# A nanobody against a DUF4286 family protein

Our target is a DUF4286 family protein from Bacteroidota: MIIERNVFQLRFGTAKESIQIWKEILDEAKKSNMHTPEIRLLTDISGRAYTLVMEIHLKSFTDINPKNTLWVSSPRFQELYRKFVPLCESAVREYYKIEQLI

Our starting binder is this nanobody: EVQLVESGGGLVQPGGSLRLSCTASGMTGTIYQAGWYRQAPGNQRELAATIVGDRLIYYADSVKGRFTISRDKNTVYLQMNSLKPEDTAVYYCHLRVEIEFFYYEDYWGQGTQVTVSS

Here is the predicted structure of the unmutated complex.
Amino acid sequence: MIIERNVFQLRFGTAKESIQIWKEILDEAKKSNMHTPEIRLLTDISGRAYTLVMEIHLKSFTDINPKNTLWVSSPRFQELYRKFVPLCESAVREYYKIEQLI
Amino acid sequence: EVQLVESGGGLVQPGGSLRLSCTASGMTGTIYQAGWYRQAPGNQRELAATIVGDRLIYYADSVKGRFTISRDKNTVYLQMNSLKPEDTAVYYCHLRVEIEFFYYEDYWGQGTQVTVSS
Repeated sequence: MIIERNVFQLRFGTAKESIQIWKEILDEAKKSNMHTPEIRLLTDISGRAYTLVMEIHLKSFTDINPKNTLWVSSPRFQELYRKFVPLCESAVREYYKIEQLI
Repeated sequence: EVQLVESGGGLVQPGGSLRLSCTASGMTGTIYQAGWYRQAPGNQRELAATIVGDRLIYYADSVKGRFTISRDKNTVYLQMNSLKPEDTAVYYCHLRVEIEFFYYEDYWGQGTQVTVSS
């Protein structure tokens, strides 16, 4: 099982608007098909301020199937994402293997 | 304009091998994910193999151990070994291209027929 962590460093003062846009993006994703991977939207409570993390939990072959995530290339997603881009300074993608769950 | 050209399909006997290729041209961005889907008559199109980046590879259970997906720059391959009649389908290349961070475009090939019969 793999976690894809998309870590966005936000421009100072843009956290509230950024979170709101991403909540709308994820709400649209939830509407889009029969199966959606587990997604977590996280913000810092310590460490580097103005950090927004979107984690995608890839647990199965179905989760990695692009057919279940075609909305990421849709006009609606692209419209919302364009509003987010100017609020963001930089981004990095990280992959973690889940070695154990208890 | 992005174009995907698939090749390598054909007729083969059971136990035989084929190598599919898919070459992308006209892209702006990098391949985030590539895959091969297949569709037998009367069935839905299903994912057979996919590669995320250049290392995260997933196979459907029905092809695991027999098919190998790989890529070299803008070309994606599917090596199909120990072919069975149930592998008969139209095989479609899929590319998810990242234009900028987490901003994707999806492209589909026109399909190449693979027929496994004696």

The site spans two kinds of surface. The target's strands present Asn6, Phe8, Arg93 and Tyr95, while its helices present Phe61, Ile64, Pro66 and a stretch from Thr69 to Arg82. The binder's CDR3 reaches both, with CDR1, CDR2 and some framework alongside.

The structures and all effects on binding come from computation, not experiment. Numbering is sequential along each chain, without an antibody scheme. Each trial swaps binder residues in the best design so far, which we call the baseline.

## CDR2 and the aromatic contacts

Trial 1 changes Leu56 to Met and Tyr58 to Phe. The leucine rests on the target's Tyr95, and the tyrosine on its Phe61 and Ile64. Computed binding goes up, and both swaps enter the baseline. The old contacts survive, and Phe58 also reaches the target's Ile2. This greasy patch may suit a ring without a hydroxyl, though either swap could be responsible.

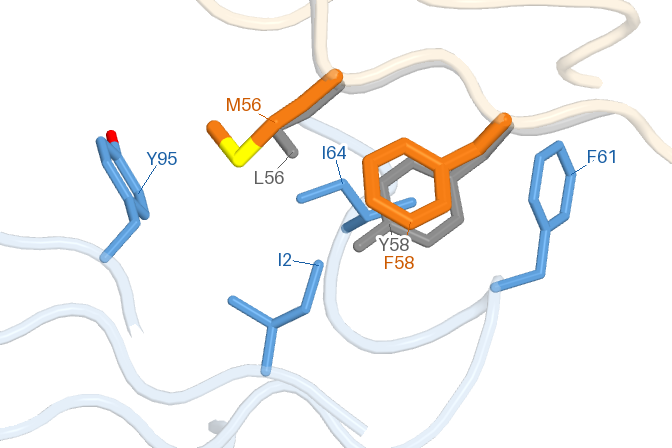
Tyr58 to Phe and Leu56 to Met, with old side chains gray, new ones orange, and target Ile2, Phe61, Ile64 and Tyr95 blue. In every panel, a dashed line is a polar contact in that particular model; only those that persist from model to model count as bonds in the text.

Trial 2 pairs Tyr59 to Trp with Tyr103 to Ile. Tyr59 only grazes the target's Phe61, whereas Tyr103 lies against its Gln78 and Tyr81 and hydrogen-bonds to Arg82. The design ranks lower and is dropped. Trp59 stays peripheral, and Ile103 keeps only Tyr81, suggesting that a short, branched side chain covers this helix less well.

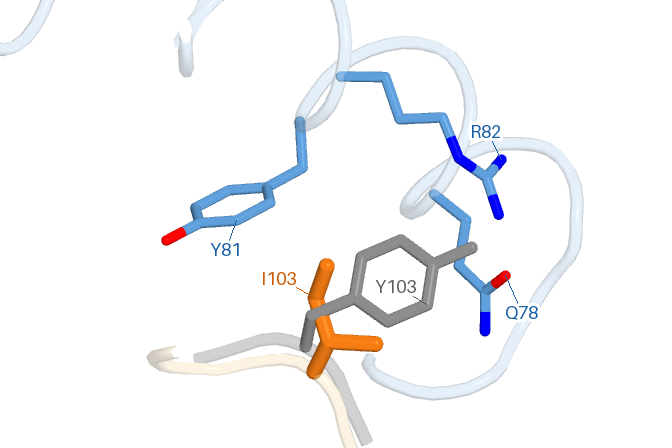
Tyr103 to Ile, with target Gln78, Tyr81 and Arg82.

Trial 3 takes Tyr103 to Phe at that same helix, along with Tyr32 to His. Tyr32 hydrogen-bonds to the target's Glu4 and Tyr95 and leans on Arg93. The result is a predicted gain, and both swaps carry forward. His32 keeps the Tyr95 and Arg93 contacts, Phe103 covers Gln78, Tyr81 and Arg82, and the binder's Glu105 gains a bond to Gln78. Neither tyrosine hydroxyl seems essential, but we cannot divide the credit.

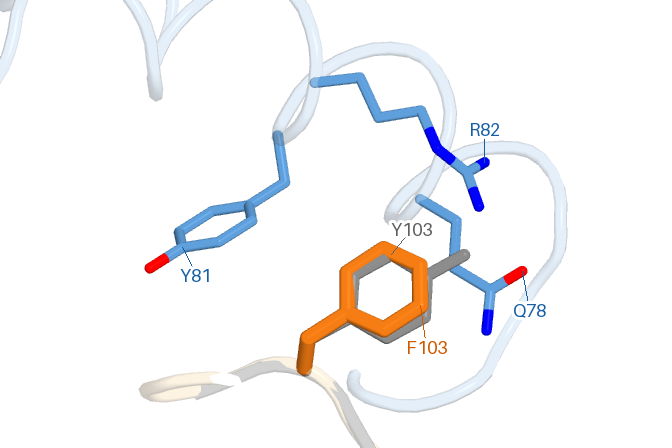
Tyr103 to Phe, with target Gln78, Tyr81 and Arg82.

## CDR3 between strands and helices

Trial 4 tries Phe58 to Met and Phe101 to Tyr. Phe58 touches the target's Phe61 and Ile64. Phe101 nestles among its Asn6, Phe8, Ala91, Val92 and Arg93, with a backbone bond to Tyr81. Computed binding goes down sharply. Yet both replacements keep those contacts, and Tyr101 adds hydrogen bonds to Asn6 and the Val92 backbone. Burying a hydroxyl may cost more than it returns, and the binder's Arg96 also loses some contacts.

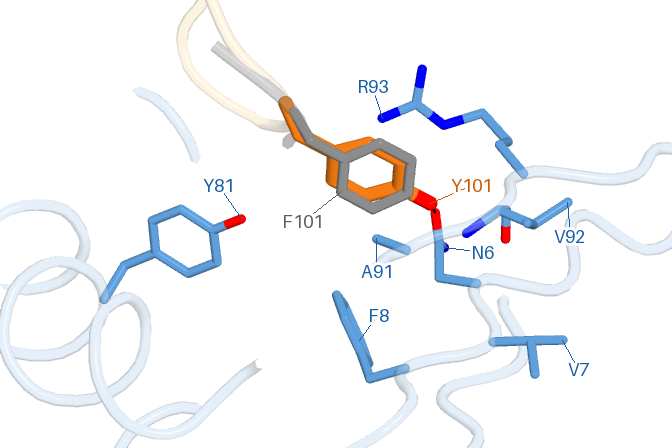
Phe101 to Tyr, with target Asn6, Phe8, Tyr81 and Ala91 through Arg93.

In trial 5 we have Arg96 to Glu and Asp106 to Ile. Arg96 hydrogen-bonds to the target's Thr69 side chain and the backbones of Pro66 and Thr69, and also touches Val72. Asp106 bonds to the target's Ser73. The predicted loss is large. Glu96 hardly reaches Thr69, and Ile106 lies on Pro66 instead. Glutamate cannot donate hydrogen bonds to backbone carbonyls as arginine can, which plausibly contributes.

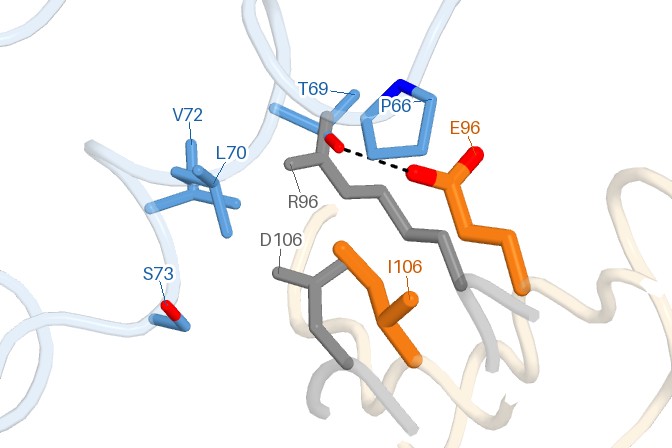
Arg96 to Glu and Asp106 to Ile, with target Pro66, Thr69, Val72 and Ser73.

Trial 6 combines the peripheral Tyr59 to Trp with Glu98 to Tyr, at a residue that forms a salt bridge with the target's Arg93. It ranks far lower. Tyr98 lies against Arg93 without a complementary charge, and Trp59 has no lasting contact. The missing bridge is a likely cost, although the binder's Gln33 also lets go of the target.

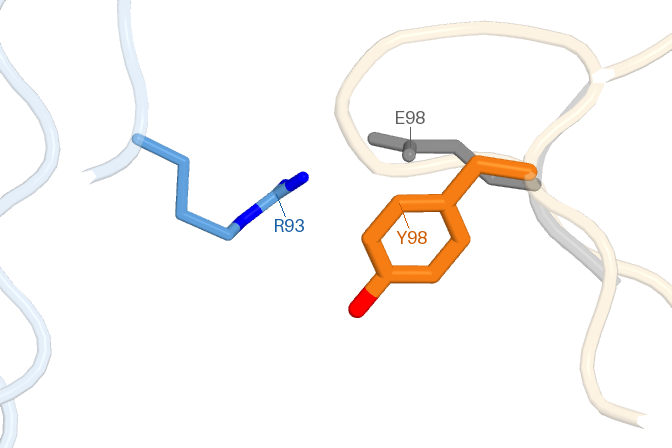
Glu98 to Tyr, with target Arg93.

Trial 7 brings Arg96 to Gln and Phe101 to Ala, changing both the arginine at the target's Pro66 and Thr69 and the ring beside its Phe8. The pair is predicted to bind much worse. No reliable binding arrangement emerges, so we have no new contacts to read. Weakening two anchors at once may be the cause.

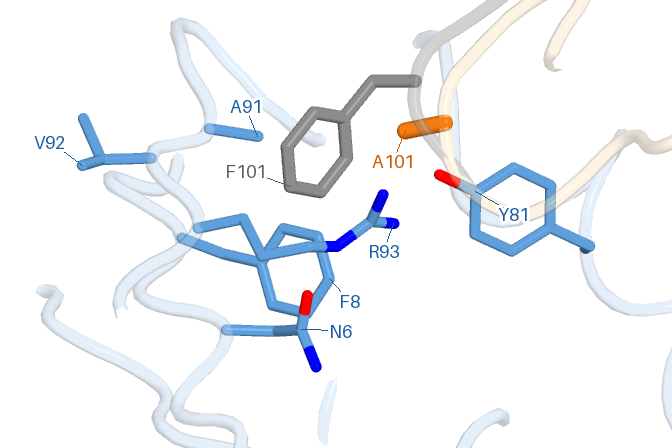
Phe101 to Ala, with target Asn6, Phe8, Tyr81 and Ala91 through Arg93.

Trial 8 makes Arg96 to Leu and Phe102 to Val. While Arg96 holds the target's Pro66 and Thr69, Phe102 fills a pocket lined by its Asn6, Trp22, Met54, Ile56, Trp71, Val72, Phe77 and Tyr81. Computed binding goes down steeply. The binder shifts, Leu96 merely brushes Ile64, and Val102 retains Asn6, Trp22 and Tyr81. Leucine cannot reproduce the arginine's hydrogen bonds, which may explain the movement.

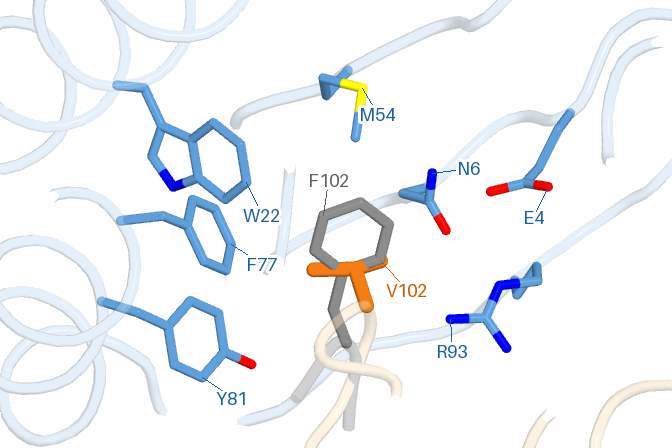
Phe102 to Val, with target Asn6, Trp22, Met54, Phe77 and Tyr81.

Trial 9 swaps neighbours, Phe101 to Ala and Phe102 to Leu, one on the target's strands and the other in the Trp22 pocket. This is predicted to diminish binding greatly. Ala101 keeps only its backbone bond to Tyr81, while Leu102 touches Asn6, Phe8, Trp22 and Tyr81. The lost packing at 101 is a plausible cause, though it is not isolated.

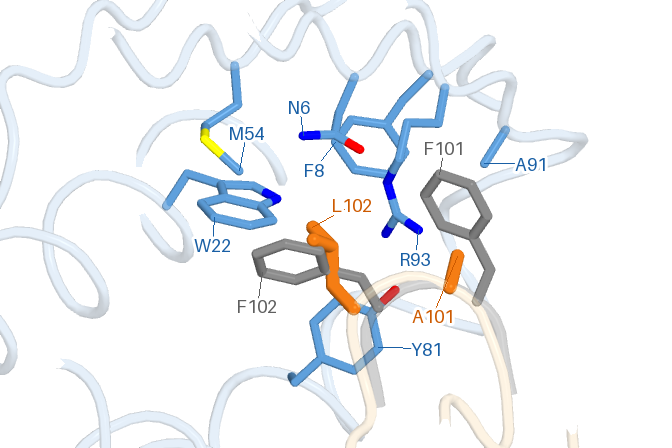
Phe102 to Leu and Phe101 to Ala, with target Asn6, Phe8, Trp22, Tyr81 and Arg93.

## The helical face

Trial 10 introduces Phe103 to Pro and Tyr104 to Gly. Phe103 covers the target's Gln78, Tyr81 and Arg82. Tyr104 rests on its Val72, bonds to Arg93, and bonds through its backbone to Gln78. The design ranks much lower. Pro103 touches Val72 instead, and Gly104 scarcely meets Gln78. Besides removing two rings, these swaps probably alter the loop's preferred shape.

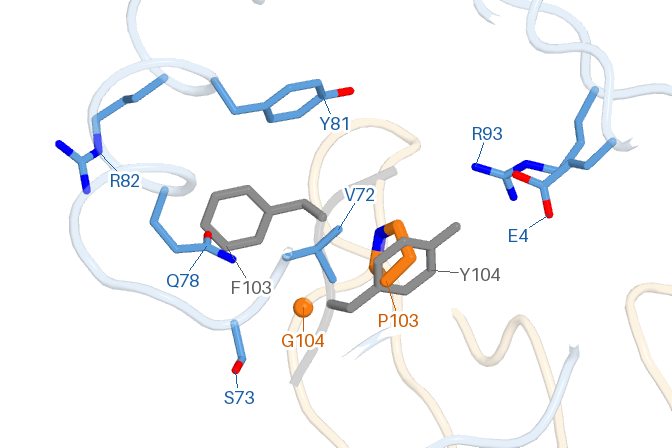
Phe103 to Pro and Tyr104 to Gly, with target Val72, Gln78, Tyr81, Arg82 and Arg93.

Trial 11 offers Gly29 to Arg, at a position with no persistent contact, and Phe103 to Glu, beside the target's Gln78, Tyr81 and Arg82. We get a large predicted loss. Arg29 finds no partner. Glu103 keeps Tyr81 and forms a salt bridge with Arg82, but leaves Gln78. An exposed charge pair may be a poor substitute for a broad ring, and replacing the glycine could also strain CDR1.

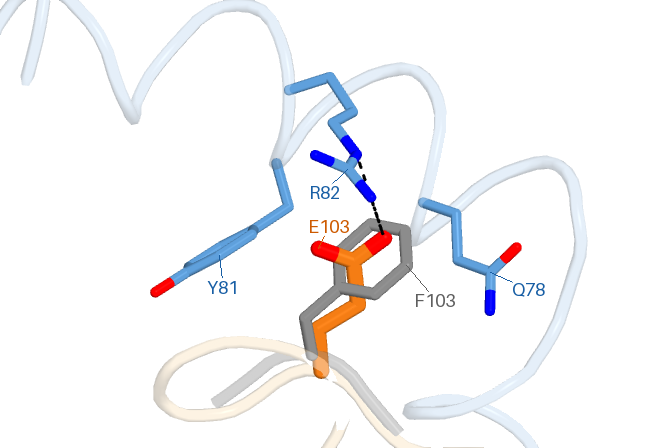
Phe103 to Glu, with target Gln78, Tyr81 and Arg82.

For trial 12, the swaps are Gln33 to Arg and Phe58 to Tyr. Gln33 bonds to the target's Ile64 backbone and rests on Pro66, while Phe58 touches Phe61 and Ile64. Computed binding goes down a long way. Arg33 turns to Phe61, Tyr58 touches Ile2 and Phe61, and the binder's Tyr37 and Leu47 lose the target's Asn65. Arginine may be too long for the glutamine's place.

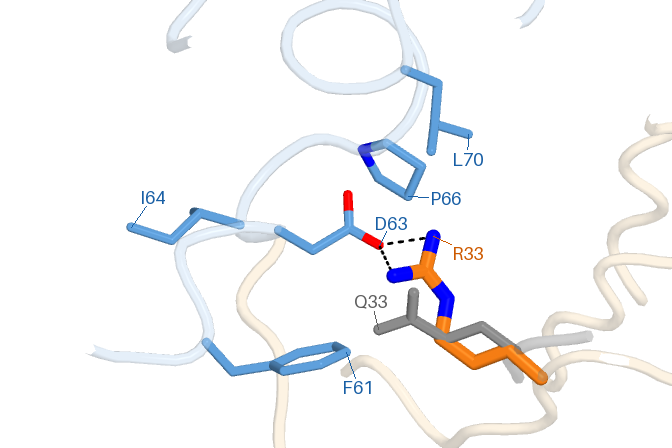
Gln33 to Arg, with target Phe61, Ile64 and Pro66.

Trial 13 uses Phe103 to Leu and Tyr104 to Glu, replacing the ring on the target's Gln78, Tyr81 and Arg82 and the ring between its Val72 and Arg93. It is predicted to bind far worse. Leu103 trades Arg82 for Phe77, and Glu104 forms a salt bridge with Arg93 but abandons Val72 and Gln78. Here too, a new charge pair apparently fails to offset what is lost.

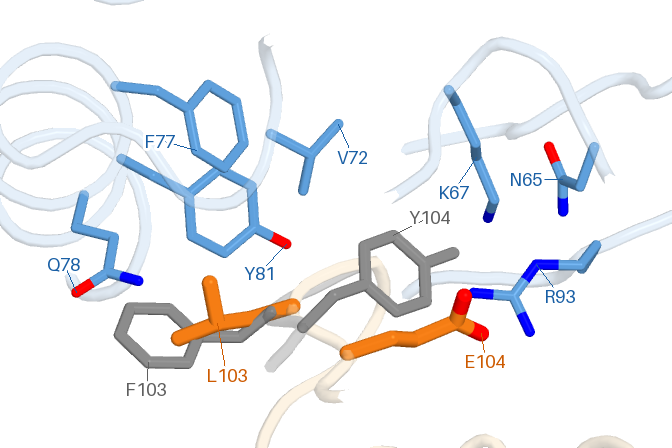
Phe103 to Leu and Tyr104 to Glu, with target Val72, Phe77, Gln78, Tyr81 and Arg93.

## The CDR3 tip and its neighbours

Trial 14 joins Phe58 to Tyr, at the target's Phe61 and Ile64, with Phe101 to Arg, among its Phe8, Ala91, Val92 and Arg93. This ranks far lower, and the complex cannot be modelled with confidence. Tyr58 was present in the starting design, so suspicion falls on Arg101, which would bring a positive charge to a largely nonpolar patch beside another arginine.

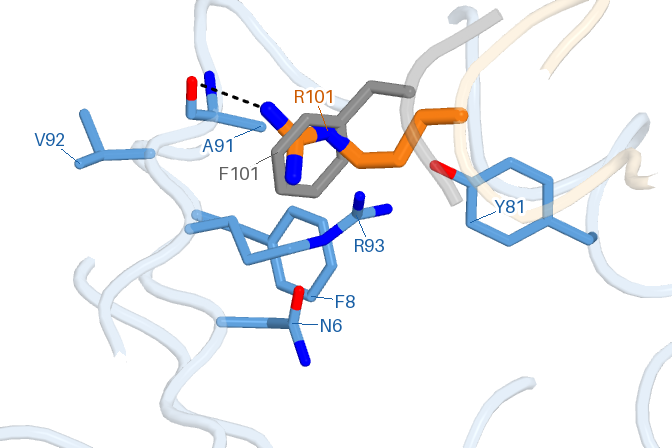
Phe101 to Arg, with target Asn6, Phe8, Tyr81 and Ala91 through Arg93.

Trial 15 tests Phe102 to Gly and Glu105 to Asp. Phe102 occupies the target's Trp22 pocket, and Glu105 bonds to its Gln78. Computed binding is essentially unchanged, and the baseline stays. Gly102 only skims Tyr81 and Arg93, Asp105 skims Ser73 and Gln78, and the binder's Phe103 picks up the target's Val85. The contacts do not explain this tolerance. It does caution us against blaming the earlier losses on a smaller residue at 102.

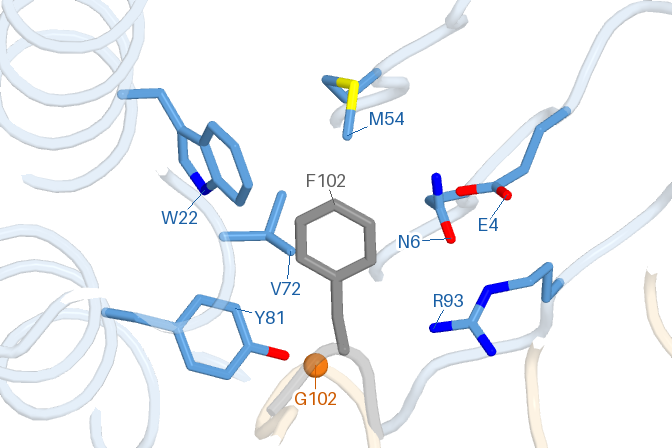
Phe102 to Gly, with target Asn6, Trp22, Met54, Val72 and Tyr81.

Trial 16 has Val52 to Ile and Tyr104 to His. Val52 touches the target's Tyr95, and Tyr104 its Val72, Gln78 and Arg93. The design ranks about level, so neither swap is adopted. Ile52 stays on Tyr95, and His104 keeps Val72 and the backbone bond to Gln78. The bond to Arg93 disappears, suggesting it is dispensable while a ring remains.

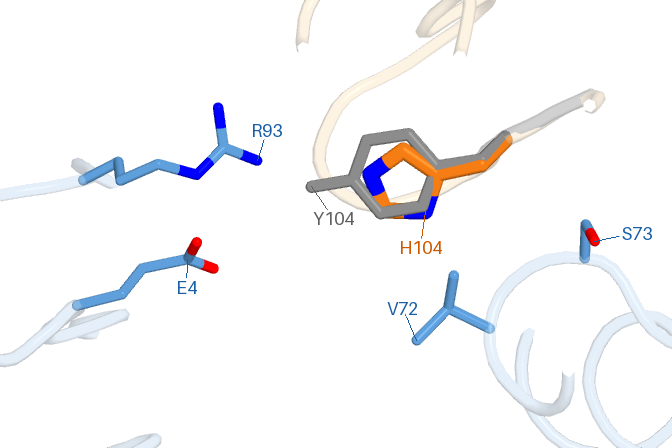
Tyr104 to His, with target Glu4, Val72, Ser73 and Arg93.

Trial 17 makes Arg96 to Ile, at the target's Pro66 and Thr69, and Phe102 to Ile, in its Trp22 pocket. The swaps are predicted to diminish binding severely. The binder moves, with Ile96 on Asn65 and Pro66, and Ile102 on Trp22, Phe77 and Tyr81. Since 102 can accept glycine, the arginine's lost hydrogen bonds are the likelier cause, although a branched residue at 102 could add its own cost.

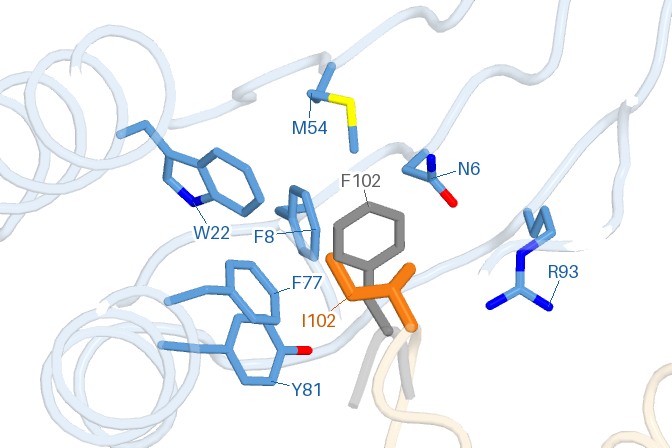
Phe102 to Ile, with target Asn6, Trp22, Met54, Phe77 and Tyr81.

## CDR1 and the edge of CDR2

Trial 18 changes His32 to Ile and Thr50 to Ile. His32 leans on the target's Arg93 and bonds to Tyr95, while Thr50 hardly touches Ile64. Computed binding goes down heavily. Ile32 has no stable contact. Ile50 settles on Ile64 and Pro66, both of which the binder's Gln33 loses, so the added bulk may displace a useful neighbour.

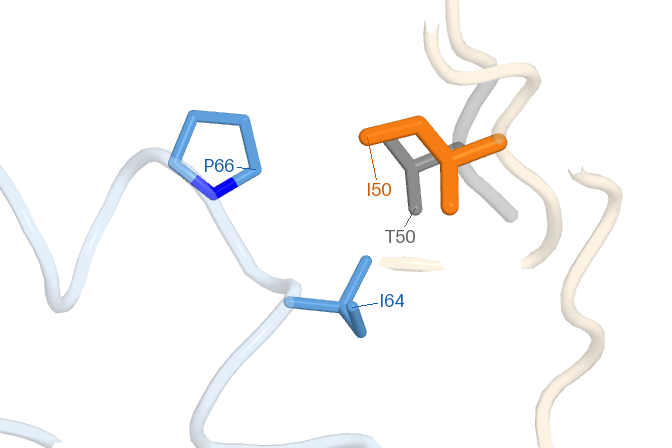
Thr50 to Ile, with target Ile64 and Pro66.

Trial 19 pairs His32 to Asp, beside the target's Arg93 and Tyr95, with Tyr59 to Leu, at the fringe of its Phe61. The outcome is a large predicted loss. Leu59 remains marginal, Asp32 only brushes Arg93 and Tyr95, and the binder's Gln33 again loses its hold. Despite its complementary charge, aspartate may be too short to replace the ring.

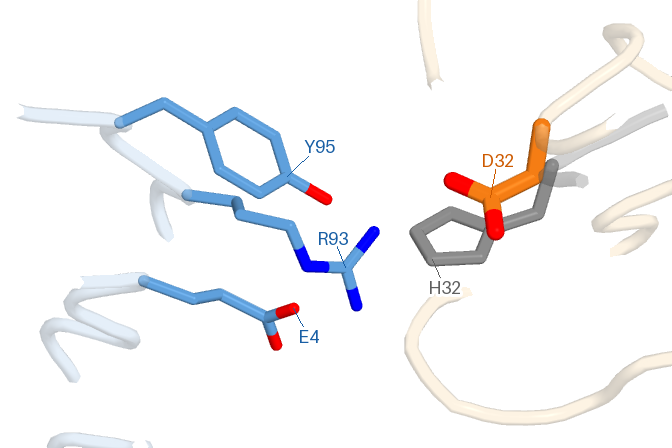
His32 to Asp, with target Glu4, Arg93 and Tyr95.

## What the target wants

The best design comes from trial 3 and carries Tyr32 to His, Leu56 to Met, Tyr58 to Phe and Tyr103 to Phe. It is predicted to bind far better than the start, with a confidently modelled interface.

Its sequence is: EVQLVESGGGLVQPGGSLRLSCTASGMTGTIHQAGWYRQAPGNQRELAATIVGDRMIFYADSVKGRFTISRDKNTVYLQMNSLKPEDTAVYYCHLRVEIEFFFYEDYWGQGTQVTVSS

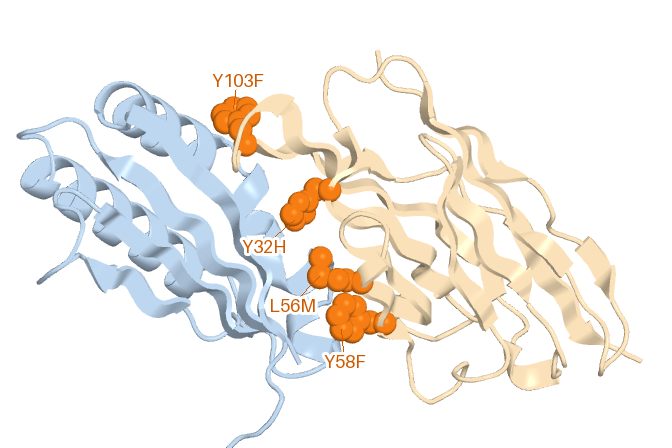
The final complex, with the target pale blue, the binder pale orange, and side chains that differ from the start as orange spheres.

Because the swaps come in pairs, these preferences are inferences. The predictions favor a binder with Arg96 donating hydrogen bonds around the target's Pro66 and Thr69, Phe101 on the strands near Phe8, and Phe103 across Gln78, Tyr81 and Arg82. Every design that replaces Arg96 or Phe101 ranks far lower.

Around that core, they favor the binder's Glu98 opposite the target's Arg93, a polar ring at 32, and Gln33 against the Ile64 backbone. Met56 and Phe58 suit the nonpolar surfaces of the target's Tyr95, Phe61 and Ile64. Binder position 104 accepts either tyrosine or histidine, while 52, 105 and even the well-buried 102 show some latitude.

The predictions disfavor trading rings for charged side chains, crowding the binder's Gln33, and putting proline and glycine at 103 and 104. On this target, a new hydrogen bond or salt bridge does not by itself mean a predicted gain.